# Side-chain swaps in a minibinder against a Burkholderiales dienelactone hydrolase domain-containing protein

Target sequence: MFDRVHKDHERVLVVGRSLGSGVAVQLASARPVDRLVLVTPYHSILALARQQFPWAPVGWLLQDRFESWQHAPKVTAPTTLIAAEHDNVIPRASTDALHAHFAPGVARFHILPGTGHNTISDNRMYLPLLAGGP

Starting binder: ERIVFFIFAAENSPEARREARRLARRFAKASKSPKVKFFNPYPIFRKLFRALENGDEEKAEDALDELERIIERALEYAEEDPDFPYVQ

Co-folded model of the target and the binder:
Amino acid sequence: MFDRVHKDHERVLVVGRSLGSGVAVQLASARPVDRLVLVTPYHSILALARQQFPWAPVGWLLQDRFESWQHAPKVTAPTTLIAAEHDNVIPRASTDALHAHFAPGVARFHILPGTGHNTISDNRMYLPLLAGGP
Amino acid sequence: ERIVFFIFAAENSPEARREARRLARRFAKASKSPKVKFFNPYPIFRKLFRALENGDEEKAEDALDELERIIERALEYAEEDPDFPYVQ
Repeated sequence: MFDRVHKDHERVLVVGRSLGSGVAVQLASARPVDRLVLVTPYHSILALARQQFPWAPVGWLLQDRFESWQHAPKVTAPTTLIAAEHDNVIPRASTDALHAHFAPGVARFHILPGTGHNTISDNRMYLPLLAGGP
Repeated sequence: ERIVFFIFAAENSPEARREARRLARRFAKASKSPKVKFFNPYPIFRKLFRALENGDEEKAEDALDELERIIERALEYAEEDPDFPYVQ
């Protein structure tokens, strides 16, 4: 049994957006997928939570789980990161940090002009980038 | 054949849902018979952030476990053949 579907004909593409991008990165680090696309991603749920809840012991509560920057080096799939130019939910520095943790040559980063966190799909390059653009 | 996982933090936002449907249609046109699976972890992230805000250790752990189960389900779905020894 050598045909058909679980070898050369299987293609696994993972697309993760916003908070879901952390799940997508972790999935792609656990399985050699064919392509990863991250839309408005963050590098660390802990960093986001510390900004939102500085009074809370979020580090203790999160137990270092779902830290995308820890998993990014293990991703072998060609990866595209897409950020909104004016994102008021995910700081640009967080997306920059995530990009920097991918192995050299694995990830490309695009910033889409005239978009915010929830309007990133309004830029005409959004769908081409998801479908396999540079 | 293509397996496409869309992992979206889709709020109760009509825009996010329209985006997911548009992407699914575009991938379906780009592939002869794509297998498309949608995961929406936003309700779990909302539970997590409420637990973090309230310092609720048990609920935070429950939400983190639920998020990891999404990853486990996606890995299981990526298995096309129940004969696991033929697939890494």

Every structure here is predicted, and every binding outcome is computed from those structures rather than measured.

## Candidate 1

With Phe49→Val/Glu53→Met/Glu68→Asp in place, the binder is predicted to fall far short of the starting design. Phe49, on the binder's second helix, lies against target Leu19, Ile45 and Phe53, whereas valine reaches only Phe53. Met53 keeps the glutamate's contact with that ring, and Asp68 holds the salt bridge to target Arg65 but loses Phe66. Shorter side chains probably leave the hydrophobic surface underfilled. The starting design remains the current lead.

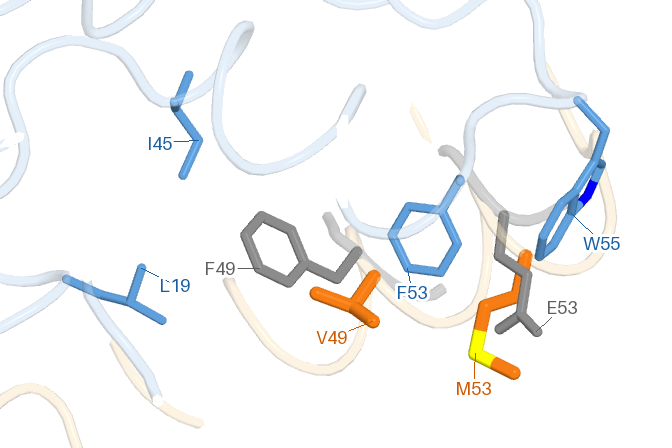
Phe49→Val and Glu53→Met near target Leu19, Ile45, Phe53 and Trp55, with old side chains gray, new ones orange and target residues blue. Here and below, any dashes link polar atoms that lie close in one sampled model; some don't hold up in repeat predictions, and the text doesn't count them.

## Candidate 2

Carrying Glu1→Asn/Phe49→Ile, the binder is expected to bind much more weakly than the current lead. The N-terminal residue only grazes the target in either form. Ile49 loses target Ile45 and merely brushes Leu19 and Phe53, while binder Phe45 and Ile71 also shed contacts. Hydrophobicity alone seems insufficient at position 49, where the ring provides reach.

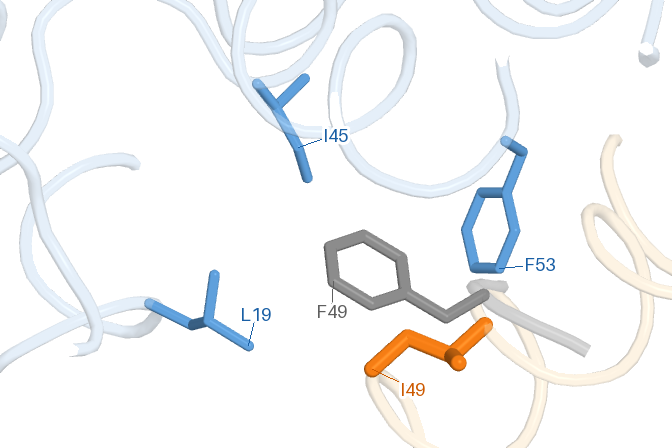
Phe49→Ile beside target Leu19, Ile45 and Phe53.

## Candidate 3

The Phe27→Asn/Leu75→Ala variant is predicted to be a better binder than the current lead. On the binder's first helix, Asn27 gives up the phenylalanine's contact with target Leu13 and only skims Ala131. On the third helix, Ala75 keeps target Arg31 but loses Leu27. These losses do not explain the gain, although less bulk might let the helices settle more comfortably. Both swaps are carried forward.

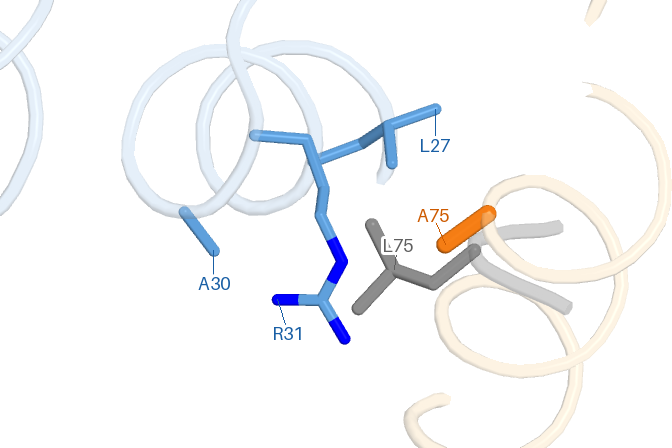
Leu75→Ala beside target Leu27, Ala30 and Arg31.

## Candidate 4

Modelled with Asn27→Leu/Ile71→Val, the binder underperforms the current lead. Leu27 restores packing against target Ala131. Val71, on the third helix, touches the same target residues as isoleucine: Val23, Gln26, Leu27 and Phe66. Nothing there explains the decline, though valine has one less carbon to fill that space. Neither swap is kept.

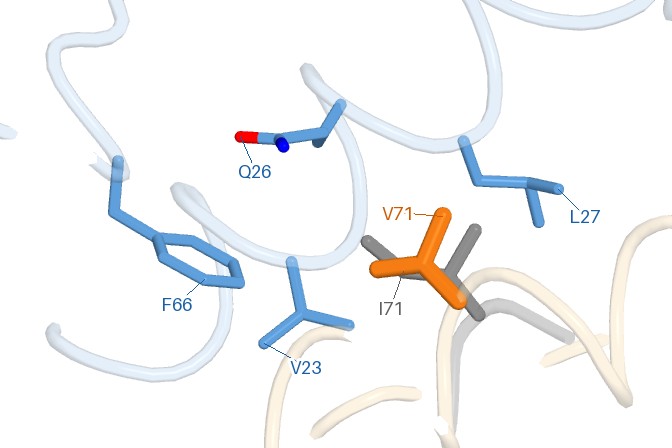
Ile71→Val among target Val23, Gln26, Leu27 and Phe66.

## Candidate 5

Given Arg2→Tyr/Phe45→Trp/Ile71→Trp, predicted binding drops sharply, and the binder finds no reliable placement on the target. In the current lead, Arg2 hydrogen-bonds to the backbone of target Ala131, Phe45 rests on target Leu19, Val23 and Ile45, and Ile71 occupies the neighboring patch. Tryptophans may overcrowd these sites, but without a trustworthy structure that is a guess.

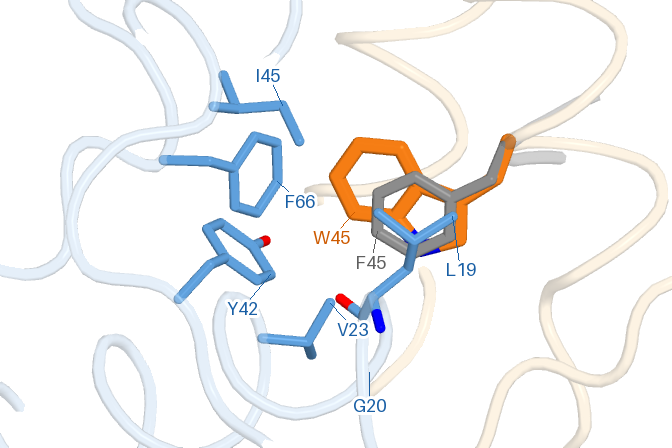
Phe45→Trp with target Leu19, Gly20, Val23, Tyr42, Ile45 and Phe66.

## Candidate 6

For Phe6→Met/Phe8→Leu/Asp65→Phe, the computed outcome is strongly negative against the current lead. The binder's first strand pairs with a target strand, laying Phe6 against target Val15 and Phe8 against Arg17. Methionine and leucine make only glancing contact. On the third helix, Phe65 cannot replace the aspartate's salt bridge to target Arg65. Any of these losses could contribute.

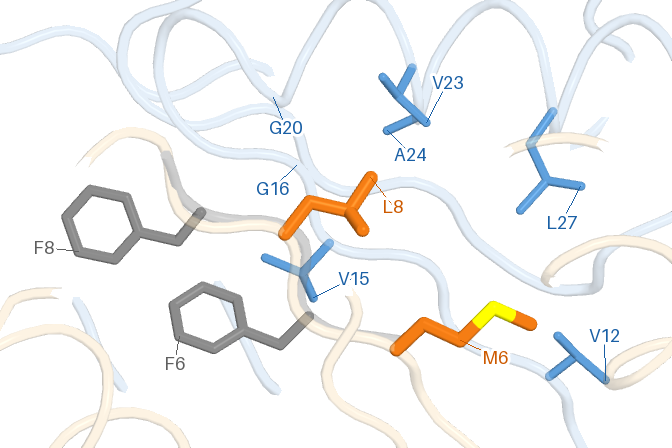
Phe8→Leu and Phe6→Met near target Val15, Gly16, Gly20 and Val23.

## Candidate 7

With Phe6→Asp/Phe49→Leu in place, the binder is predicted to trail the current lead badly. The pose shifts: the Asp6 backbone now hydrogen-bonds to target Val15 and Arg17, the partners of binder Ile7 in the starting design. This suggests the strand slips out of register when a charge replaces the ring on Val15. Leu49, meanwhile, keeps target Phe53 but loses Ile45.

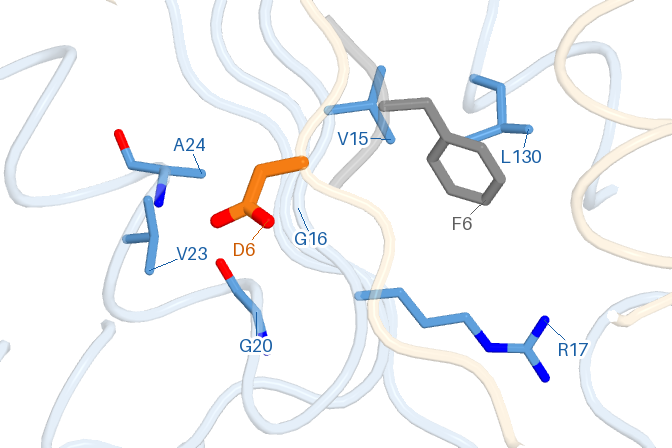
Phe6→Asp near target Val15, Gly16, Arg17 and Gly20.

## Candidate 8

Carrying Leu23→Phe/Glu53→Tyr/Leu67→Lys, the binder is expected to be far weaker than the current lead. Phe23, on the first helix, keeps target Leu130 and trades Ala131 for Val15. Tyr53 touches target Phe53 and Trp55, as glutamate does. Lys67 adds a hydrogen bond to target Gln26, but sets a charge against Val23 and Phe66. Partly burying that charge may be costly, though the swaps are not separated.

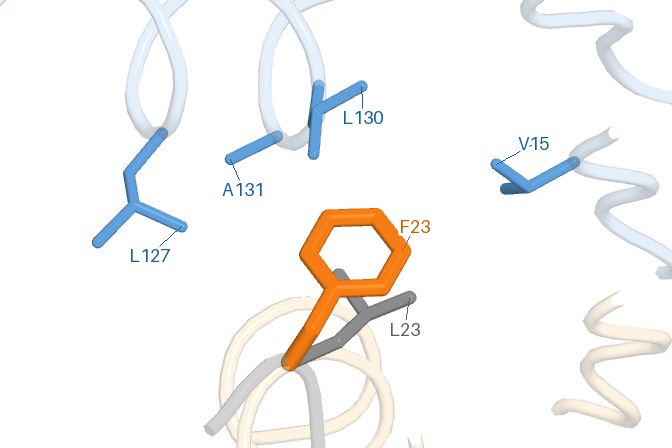
Leu23→Phe among target Val15, Leu127, Leu130 and Ala131.

## Candidate 9

The Glu1→Asp/Ile3→Glu/Leu67→Phe variant is predicted to be a much worse binder than the current lead. Asp1 stays peripheral, and Phe67 adds target Val23 to its contact with Phe66. Glu3 forms a salt bridge with target Arg11, but the backbone hydrogen bonds from Ile3 to target Arg11 and Leu13 disappear. Isoleucine favors strands, and an ion pair is probably poor compensation for fraying this one.

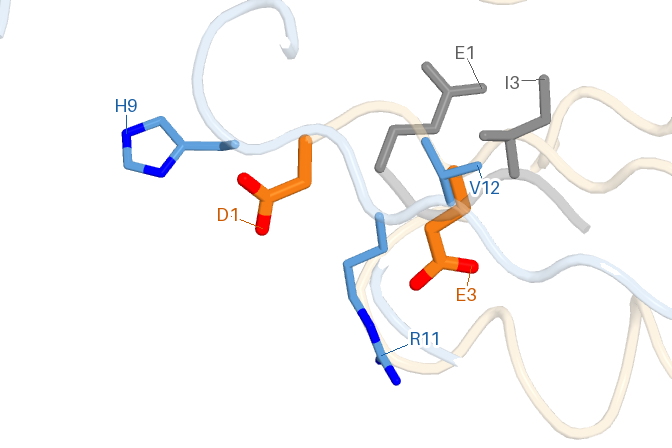
Ile3→Glu and Glu1→Asp beside target His9, Arg11 and Val12.

## Candidate 10

Modelled with Glu53→Leu/Asp65→Glu, the binder performs far below the current lead. Leu53 retains contact with target Phe53 and Trp55. Glu65 preserves the charge yet makes no lasting contact, and binder Glu61 takes over the salt bridge to target Arg65. Aspartate's shorter reach may suit that pairing, but these modest changes hardly account for so large a fall.

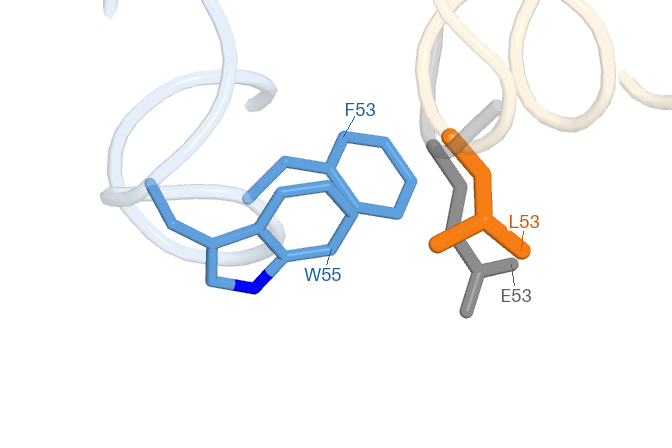
Glu53→Leu beside target Phe53 and Trp55.

## Candidate 11

Given Glu53→Asp/Leu64→Phe/Ala75→Ser, predicted binding falls well below that of the current lead. Asp53 hydrogen-bonds to target Trp55, and Ser75 stays against target Arg31. Phe64, on the third helix, meets target Leu62, Arg65 and Phe66 just as leucine does, but binder Leu48 loses Leu62. The larger ring may displace its neighbor, though the cause is unclear.

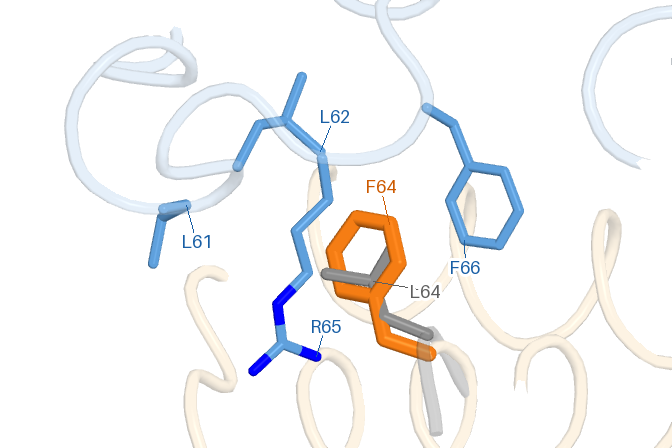
Leu64→Phe among target Leu61, Leu62, Arg65 and Phe66.

## Candidate 12

For Phe45→Gln/Leu52→Lys/Glu79→Pro, the computed outcome is strongly negative, with no dependable bound structure. In the current lead, Phe45 covers target Leu19, Val23 and Ile45, and Leu52 sits against target Phe53, Leu61 and Leu62. Polar replacements probably suit neither greasy site. Glu79 only brushes target Arg31, but proline could disturb the end of the third helix.

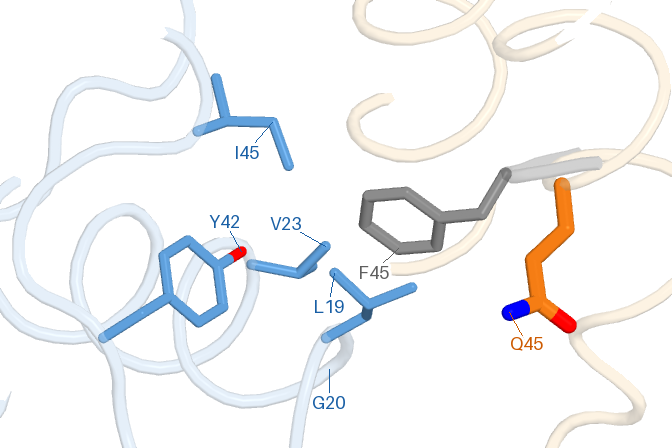
Phe45→Gln, with the variant overlaid on the earlier design's pose, near target Leu19, Val23, Tyr42 and Ile45.

## Candidate 13

With Arg22→His/Glu57→Leu/Leu67→Phe in place, the binder is predicted to do much worse than the current lead. His22 keeps target Leu127, while Leu57 moves from target Leu61 to Pro57. The pose shifts, and binder Phe45, Leu48 and Leu52 each lose contact area. As in candidate 9, Phe67 reaches target Val23 while Phe45 loses it, hinting that the rings compete for space.

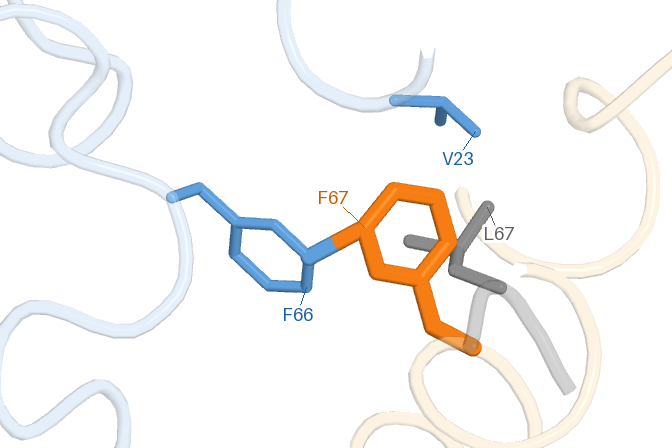
Leu67→Phe beside target Val23 and Phe66.

## Candidate 14

Carrying Glu1→Met/Asn27→Leu/Lys35→Arg, the binder is expected to bind more strongly than the current lead. Where glutamate only grazes target Arg11, Met1 lies along Glu10, Arg11, Val12 and Leu13 and forms a backbone hydrogen bond to Glu10, apparently extending the strand pairing. Leu27 rests on target Ala131, and position 35 makes no consistent contact either way. Met1 is the plausible contributor, though it is not tested alone. All three swaps are carried forward.

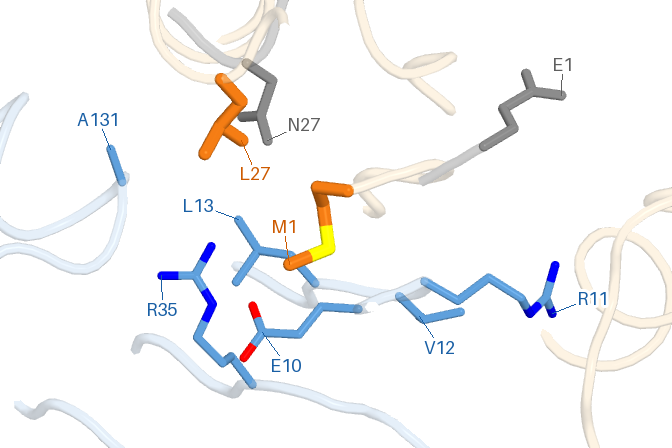
Glu1→Met and Asn27→Leu, with the old binder overlaid on the new pose, near target Glu10, Arg11, Val12, Leu13 and Ala131.

## Candidate 15

The Leu23→Ile/Leu52→Ile variant is predicted to be about as good a binder as the current lead. Ile23 keeps target Leu127 and Leu130 but loses Ala131, and Ile52 keeps target Phe53, Leu61 and Leu62 but loses Val58. Binder Glu19 also loses its polar links to target Arg17 and Tyr126. Preserving hydrophobic volume seems sufficient here, and the lead is unchanged.

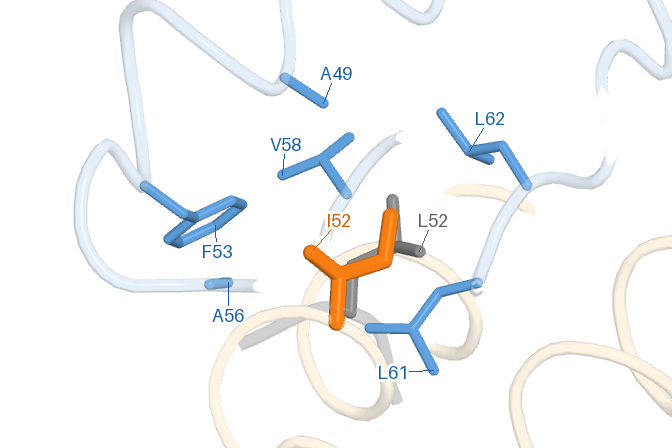
Leu52→Ile among target Phe53, Val58, Leu61 and Leu62.

## Candidate 16

Modelled with Ile3→Leu/Ile71→Val, the binder falls far behind the current lead. Leu3 touches target Leu13 but lacks the isoleucine's backbone hydrogen bonds, and binder Met1 and Arg2 lose contacts too, suggesting a loosened strand. Val71 keeps target Gln26, Leu27 and Phe66. It also appears in candidate 4, which declines despite a leucine at 27 that the lead now carries, so it may share the blame.

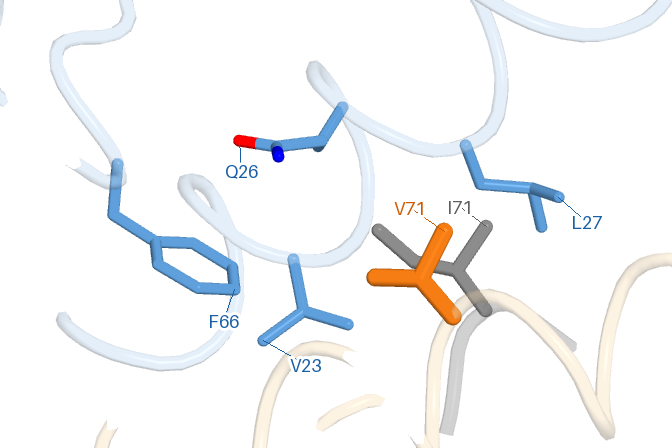
Ile71→Val near target Val23, Gln26, Leu27 and Phe66.

## Candidate 17

Given Phe5→Ile/Leu52→Ile, predicted binding stays about level with the current lead. Ile5 gives up the ring's packing on target Val12 and Val14 but preserves the backbone hydrogen bonds to Leu13 and Val15. Ile52 again loses target Val58. Strand pairing seems to matter more than the ring at position 5. Neither swap is adopted.

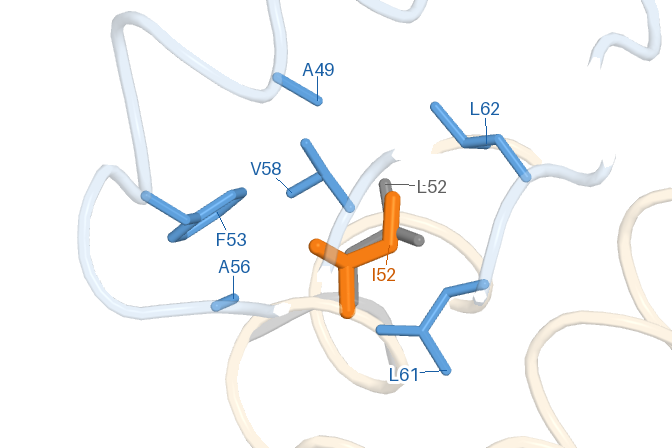
Leu52→Ile near target Ala49, Phe53, Val58, Leu61 and Leu62.

## What the target wants

The best design is candidate 14, predicted to bind far better than the start through a confidently modelled interface. Relative to the start, it carries Glu1→Met/Phe27→Leu/Lys35→Arg/Leu75→Ala.

Final binder: MRIVFFIFAAENSPEARREARRLARRLAKASKSPRVKFFNPYPIFRKLFRALENGDEEKAEDALDELERIIERAAEYAEEDPDFPYVQ

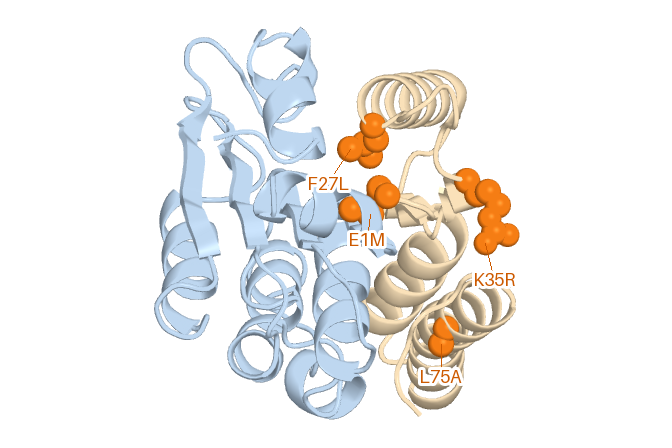
The whole final complex, with the target pale blue, the binder pale orange and side chains that differ from the start as orange spheres.

The predictions favor a binder strand paired in register with target Glu10 through Arg17. That means methionine at binder position 1, isoleucine at 3 and phenylalanines at 6 and 8, while position 5 accepts phenylalanine or isoleucine.

Across the hydrophobic surface running from target Leu19 and Val23 to Phe53, Leu62 and Phe66, they favor binder Phe45 and Phe49, leucine or isoleucine at 52, leucines at 64 and 67, and Ile71. Position 23 takes leucine or isoleucine against target Leu127 and Leu130. At the edges, the best model keeps Glu53 and the salt bridge from Asp65 to target Arg65, with smaller residues than the start at 27 and 75.

Because the swaps come in groups, these preferences are inferences. The predictions argue against charges at binder positions 3 and 6, aliphatic replacements for Phe49, trimming Ile71, and putting polar or oversized side chains into the hydrophobic patch.